The target is an acyl carrier protein from Nocardioides.

Target sequence: MTSAPHDDVHADIAELLAQIIEVPVSEITPQARFVEDLAVDSLSLLELVIGIEERFGVVIPDSEVIGLVRVEDATTYVVRAAV

Starting nanobody, numbered sequentially along the chain: QVQLVETGGGLVQAGGSLRLSCVASGGSISTYDVGWFRQAPGKERDFVAGINSDGGRTYYQDSVKGRFTISRDNAKNTVYLQMNSLKPEDTAVYYCKAFTLLSGGGLELIHVWGRGTLVTVSS

Predicted structure:
């Protein structure tokens, strides 16, 4: 894993999520919590997971989805999964 | 807990229509978001369509957008998938799944899978 892919992965995830919940991408910071800060509902999170899997060619098991509390949690998972 | 049964599958010619039902028992579906998924032989399970708990928001995989419509009738404890303009590539076992957010600040998908209903689309 390298530090350069992390920022690129975050930018892609933020773009996907901004389109799903229809907010400016600037609101989607690494520290933002999906539920408490961004009001993401479970359908929107599912849409994000599907978009991430398609964009990055990874699989996010249901057991890992429950650990996705902040945007950076998704970024970290993708960086580790996409070797 | 909530149990899901998929019905409405069958054999249909390309261009035809089917309506699938996801019938819940053992509890109410009304607080759950629901998604339809499908699995063709030898493939992984793919997302098809989703609907939130009050029916106000839907999401569709690009390959079915414009052809499939997800809807819900909470009074009947049922979620539907209307499938129009069916193509041979829509052939799969179709499953529904219910999910919701947990209280207390966490996000959880509660995985309640049905047994599936087979849809076969012949050319």
């Amino acid at each position: 894993m390298t530090s350069a892919p992390h920022d690129d992965v975050h930018a892609d995830i933020a773009e996907l999520l901004a389109q799903i919940i229809e907010v400016p991408v600037s609101e989607i910071t690494p520290q933002a919590r999906f539920v408490e800060d961004l009001a993401v509902d479970s359908l929107s999170l599912l849409e994000l997971v599907i978009g991430i899997e398609e964009r990055f060619g990874v699989v996010i098991p249901d057991s890992e989805v429950i650990g996705l509390v902040r945007v950076e949690d998704a970024t970290t998972y993708v960086v580790r999964a996409a070797v | 807990q909530v149990q899901l049964v998929e019905t409405g599958g069958g054999l249909v010619q390309a261009g035809g229509s089917l309506r699938l039902s996801c019938v819940a028992s053992g509890g109410s579906i009304s607080t759950y978001d629901v998604g339809w998924f499908r699995q063709a032989p030898g493939k992984e399970r793919d997302f098809v369509a989703g609907i939130n708990s009050d029916g106000g928001r839907t999401y569709y995989q690009d390959s079915v957008k414009g052809r499939f419509t997800i809807s819900r009738d909470n009074a009947k404890n049922t979620v539907y998938l209307q499938m129009n303009s069916l193509k041979p590539e829509d052939t799969a076992v179709y499953y529904c799944k219910a999910f919701t957010l947990l209280s207390g600040g966490g996000l959880e998908l509660i995985h309640v899978w049905g047994r599936g209903t087979l849809v076969t689309v012949s050319s």

All structures and effects described here come from a prediction model, not from measurement, and real binding may differ.

What does L107S do in the binder's CDR3, where the leucine rests against target L45?

Prediction: The candidate is superior to the starting design by the score, and S107 is carried forward. The serine only grazes target V35, I66 and V69. Its contacts do not explain the gain, though a small polar residue may let the loop settle more comfortably.

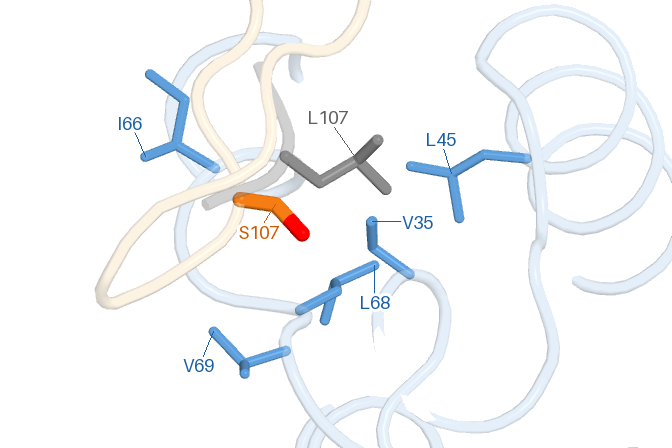
L107S near target V35, L45, I66, L68 and V69, with the old side chain gray, the new one orange and target residues blue. Only one of the repeated predictions is pictured each time, with dashes for its possible hydrogen bonds; the text follows the consensus of the predictions, so the two can differ.

How does R57M fare? This CDR2 arginine forms salt bridges with target D41 and E47, hydrogen-bonds to S44 and lies against L43.

Prediction: Binding is expected to be much weaker than for the best design so far, and the model cannot place the binder with confidence. Methionine is long but uncharged, so it probably leaves the acidic patch without a partner.

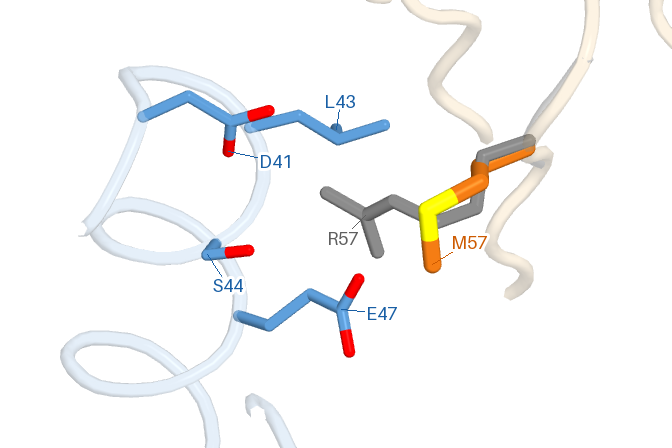
R57M with target D41, L43, S44 and E47.

In CDR3, F99 sits against target S42, L43 and L46. What follows from F99N?

Prediction: The substitution is expected to reduce affinity, and no reliable binding pose emerges. A polar amide is likely a poor match for a site lined by the target's leucines.

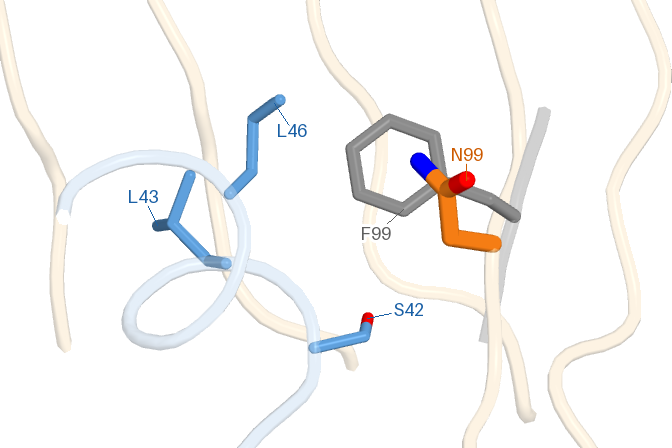
F99N beside target S42, L43 and L46.

What about F99A/G106W, which shrinks that same phenylalanine and enlarges a CDR3 glycine with no steady target contact?

Prediction: This candidate is far less likely to bind, by the model, and its position on the target is uncertain. Alanine may leave a gap, or tryptophan may crowd and stiffen the loop, but the effects cannot be separated.

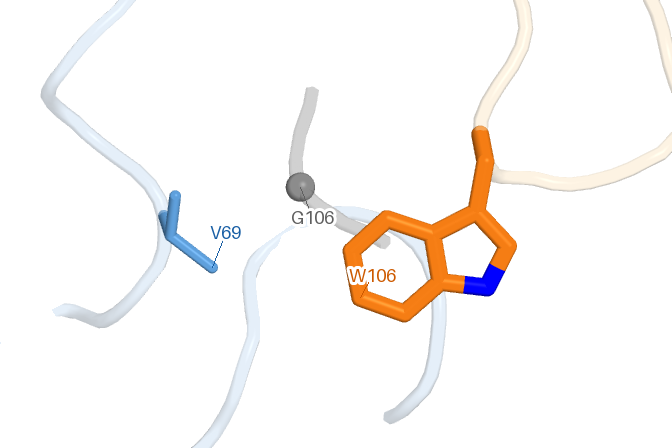
G106W with target V69.

What happens with S28T/S107L? Binder S28, in CDR1, makes no lasting contact, while S107 brushes target V35, I66 and V69.

Prediction: The pair is inferior by the score. T28 also stays clear of the target, L107 returns to target L45, and binder D33 is no longer close to the like charge of target D41. The restored leucine is the likelier cause, since exchanging it alone for serine helped.

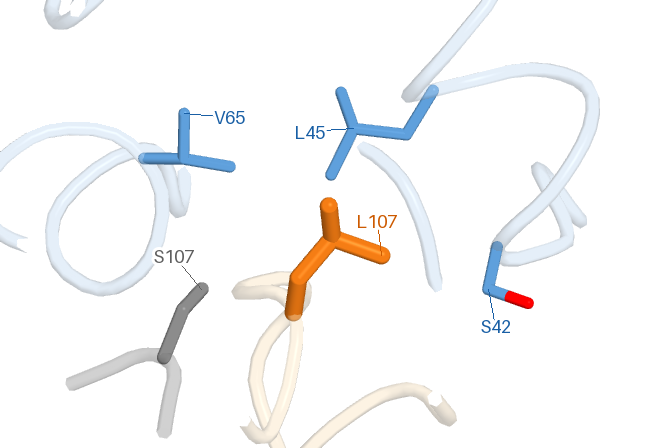
S107L with target S42, L45 and V65.

How does L101F/H111Q compare? In CDR3, L101 lies against target V35, D41, S42 and L45, and H111 just reaches target D62.

Prediction: Together the substitutions are predicted to boost binding, and both join S107 in the best design so far. F101 meets the same residues as the leucine, Q111 settles against D62, and framework W113 gains a hydrogen bond to D62. A broader ring may cover the hydrophobic patch better, and a flexible amide may suit the aspartate, but neither can be credited alone.

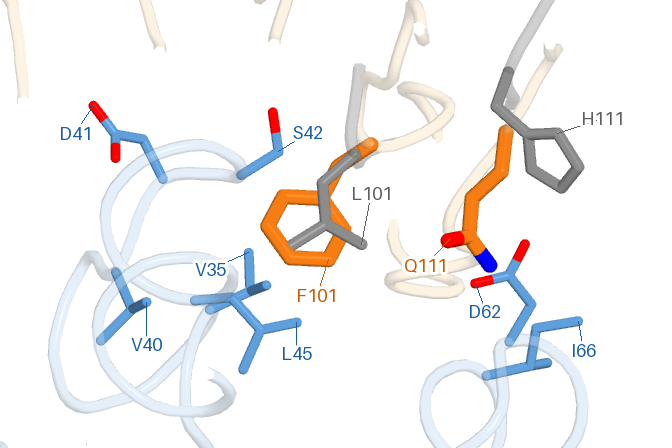
L101F/H111Q among target V35, V40, D41, S42, L45, D62 and I66.

What is the effect of R57K, at the arginine that bridges target D41 and E47 and also contacts L43 and S44?

Prediction: Modelled binding is weaker. Lysine keeps the contacts with L43 and S44 and the salt bridge to E47, but loses D41. Positive charge alone seems insufficient, probably because arginine's wide guanidinium group can span acids that a single amino group cannot.

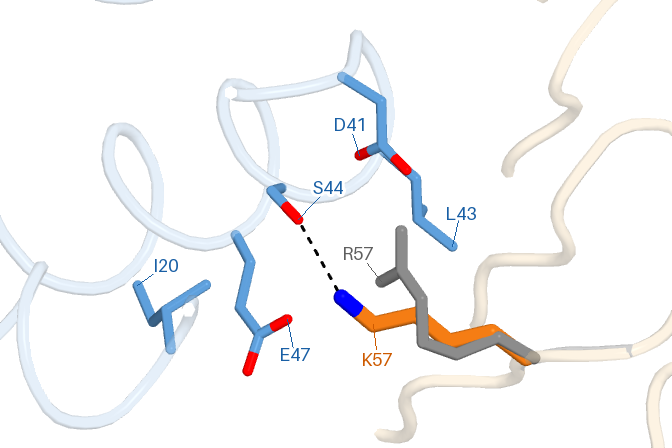
R57K with target I20, D41, L43, S44 and E47.

G50, in CDR2, has only a glancing contact with target L43. What does G50M bring?

Prediction: It is expected to reduce affinity sharply. Methionine presses against target L43, L46, E47 and I50, but framework F37 and F47 both lose their hold on L46, and binder D33 moves away from target D41. The added bulk appears to prop the surfaces apart, displacing better contacts than it makes.

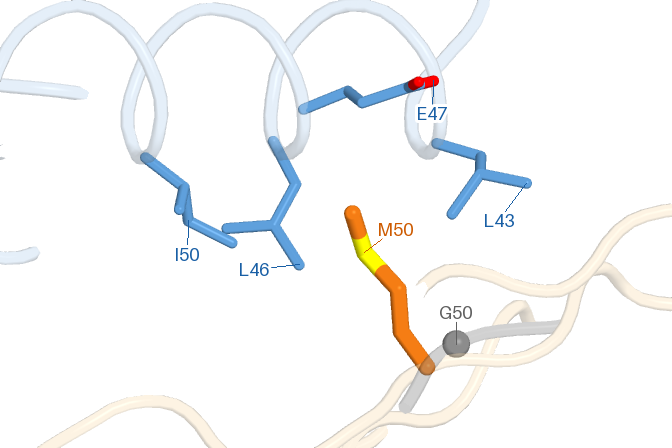
G50M facing target L43, L46, E47 and I50.

What comes of F99L? The phenylalanine leans on target S42, L43 and L46, and its backbone hydrogen-bonds to S42.

Prediction: The candidate is more likely to bind, by the model, so L99 is kept alongside F101, S107 and Q111. The backbone bond survives, the side-chain packing drops away, and framework Q61 gains a hydrogen bond to target E54. A smaller residue that is still hydrophobic may let the whole binder seat better.

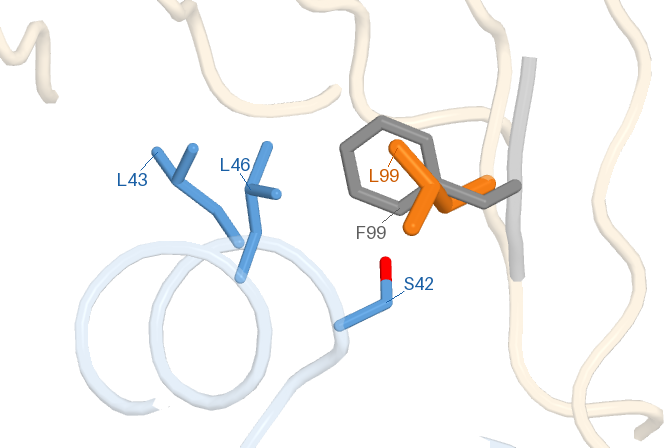
F99L beside target S42, L43 and L46.

And N52I, at a CDR2 asparagine that lightly touches target L43?

Prediction: Against the best design so far, this one is far inferior by the score. Isoleucine only skims target D41 and L43, and the bond from binder Q61 to target E54 disappears. A branched, nonpolar residue may be unwelcome beside the aspartate, though such faint contacts hardly account for so large a drop.

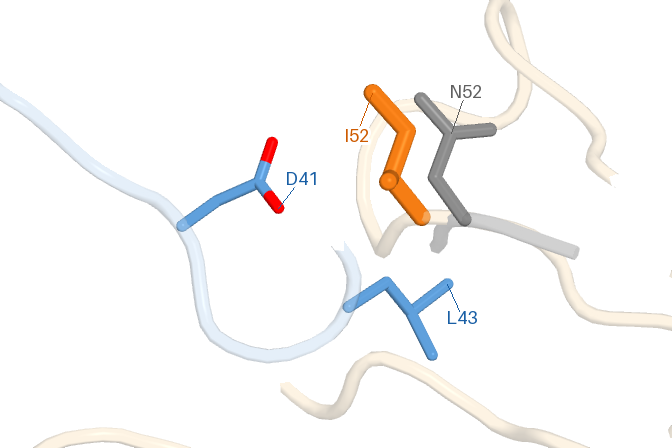
N52I near target D41 and L43.

What does F101L/Q111P do? F101 covers target V35, D41, S42 and L45, while Q111 rests on target D62 and hydrogen-bonds to its backbone.

Prediction: The combination is predicted to diminish binding greatly. L101 no longer reaches V35 or L45, and P111 touches D62 without the hydrogen bond. Also lost are binder D33's bond to the backbone of target S42, binder L99's backbone bond to S42, and binder Q61's bond to target E54. Proline may distort CDR3, although the smaller residue at 101 could contribute too.

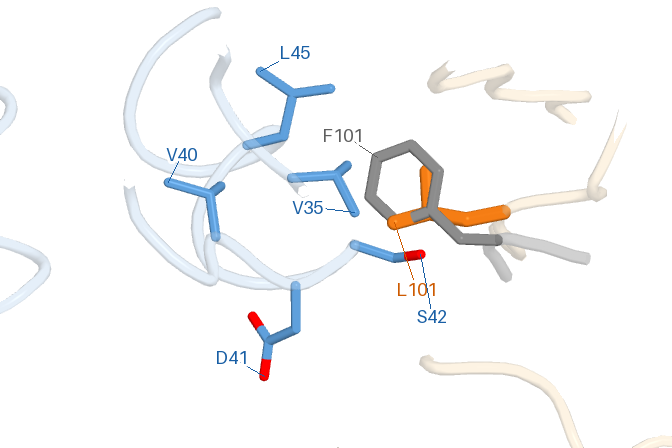
F101L with target V35, V40, D41, S42 and L45.

In CDR1, D33 hydrogen-bonds to the side chain of target S42 and the backbone of S42 and L43, touching L43 and lying near the like-charged D41. How does D33E fare?

Prediction: Computed binding is much weaker. Glutamate keeps the bond to the S42 side chain and the contact with L43, and remains near D41, but the backbone bonds are gone. One extra methylene probably carries the carboxylate past the spot where it can accept them.

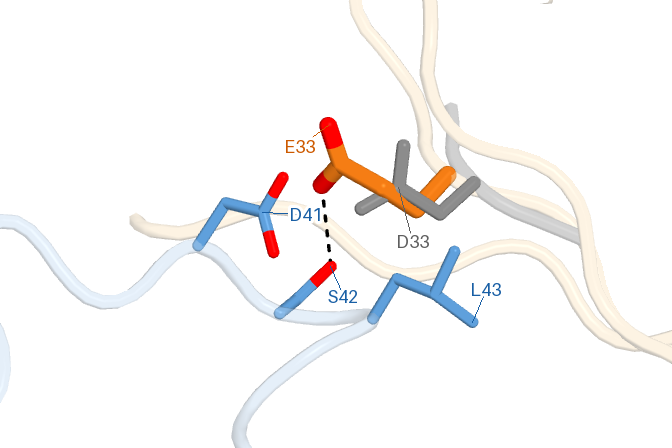
D33E with target D41, S42 and L43.

What happens with R57K/L109M? R57 engages target D41, L43, S44 and E47, and L109 in CDR3 grazes target S42, L45 and V65.

Prediction: A large reduction in affinity is expected. Lysine again gives up the D41 salt bridge, methionine adds only a faint touch on target I66, and binder D33 loses its bond to the S42 backbone. R57K was already unfavorable alone in an earlier design, so the methionine's share is unclear.

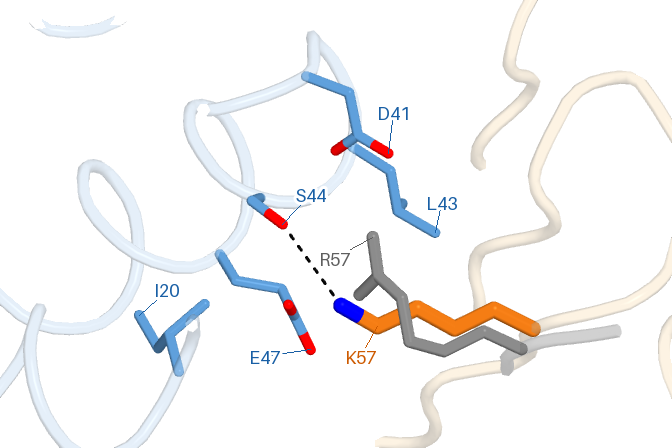
R57K alongside target I20, D41, L43, S44 and E47.

How about R57S, which puts a short polar residue where arginine meets target D41, L43, S44 and E47?

Prediction: By the model, the candidate is much less likely to bind. Serine retains only a trace of contact with L43, with no salt bridges and no bond to S44. Taken with methionine and lysine, this suggests the site needs arginine's combination of reach, charge and hydrogen bonding.

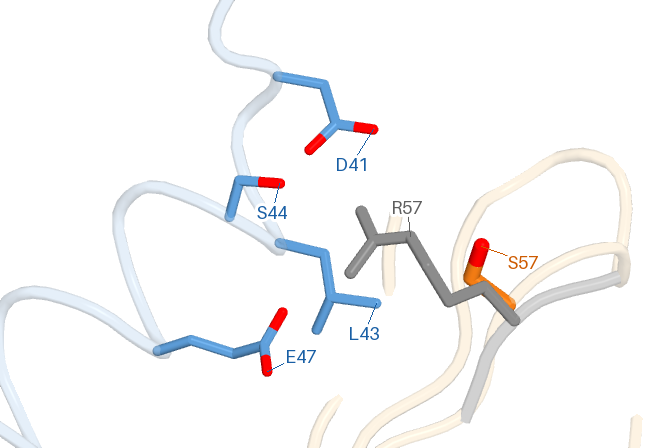
R57S with target D41, L43, S44 and E47.

Y59, in CDR2, lies against target E47. What does Y59S change?

Prediction: The score is essentially unchanged, and the best design so far keeps its tyrosine. Serine hydrogen-bonds to E47, which may roughly offset the lost packing of the ring.

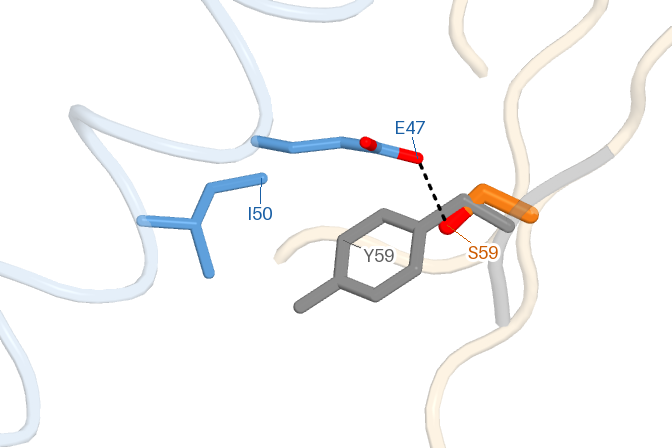
Y59S near target E47 and I50.

What follows from F101L/Q111A, replacing the ring over target V35, D41, S42 and L45 and the glutamine bonded to the backbone of target D62?

Prediction: This candidate is markedly inferior by the score. L101 again loses V35 and L45, and alanine scarcely reaches D62, although binder L109 now packs against target V65. The drop occurs without a proline, which points to the lost ring, the lost glutamine bond or both.

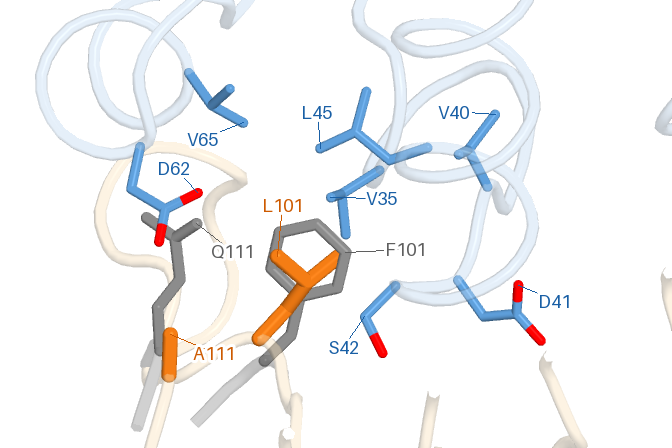
F101L/Q111A among target V35, V40, D41, S42, L45, D62 and V65.

What is the effect of L99R, at the leucine whose backbone hydrogen-bonds to target S42?

Prediction: The substitution is predicted to diminish binding severely, and the model finds no dependable arrangement of the complex. Although the target is acidic, a long charged side chain here would probably be trapped among its hydrophobic residues.

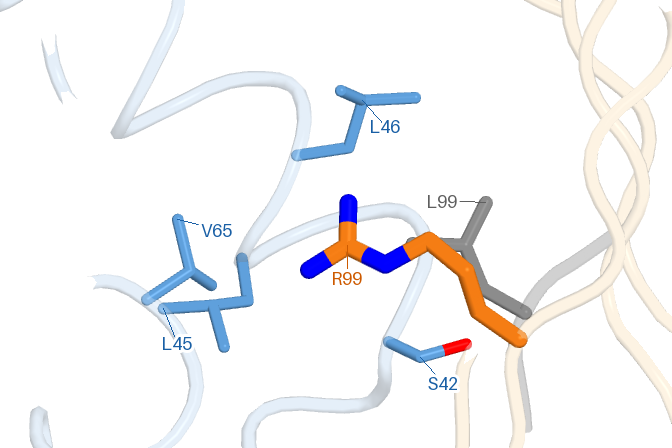
L99R with target S42, L45, L46 and V65.

What does L99G do, removing the side chain from that same residue bonded to target S42?

Prediction: Binding is expected to be far weaker, and the pose is left unresolved. Glycine could in principle make the same backbone bond, so the leucine side chain seems to matter, perhaps by filling space or holding CDR3 in shape.

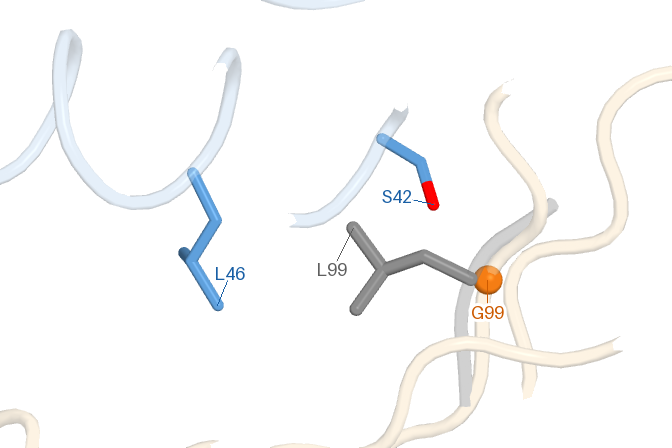
L99G with target S42 and L46.

The best design overall carries F99L/L101F/L107S/H111Q. It is far superior to the starting nanobody by the score, and its interface is modelled with confidence.

Final sequence: QVQLVETGGGLVQAGGSLRLSCVASGGSISTYDVGWFRQAPGKERDFVAGINSDGGRTYYQDSVKGRFTISRDNAKNTVYLQMNSLKPEDTAVYYCKALTFLSGGGSELIQVWGRGTLVTVSS

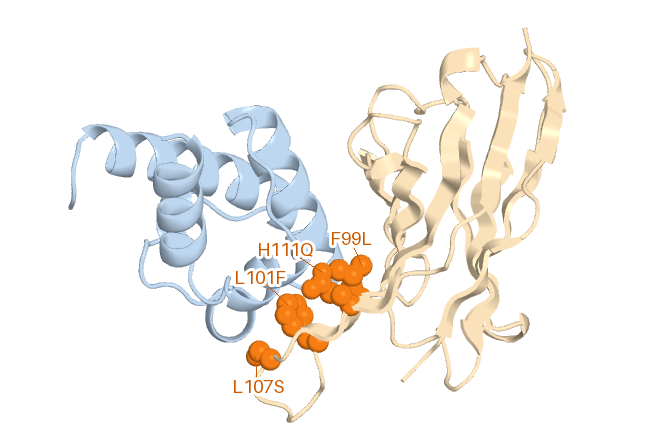
The final complex, with the target pale blue, the binder pale orange and the side chains that differ from the start as orange spheres.

What does this target want from a binder?

The predictions favor precisely fitted polar groups around the target's loop residue D41 and the helix running through S42 to E47. Binder position 33 needs the short reach of aspartate to bond with the backbone of target S42 and L43, and position 57 needs arginine to span target D41 and E47. Farther out, binder K97, Q111 and W113 engage target D62, and binder Q61 bonds to target E54.

The favored hydrophobic contacts come from framework F37 and F47 on target L46, with F47 also on I50, and from F101 over target V35 and L45, although F101 and Q111 are only ever tested in paired substitutions. Binder position 99 does best with leucine, followed by phenylalanine. Position 107 prefers serine, which in the final design touches target V35 and hydrogen-bonds to E36, while position 59 accepts tyrosine or serine.

The model argues against bulk at binder G50, isoleucine at N52, lengthening D33, replacing R57, and asparagine, arginine or glycine at 99. Extra contacts from one side chain are not worth having if they displace the rest of the interface.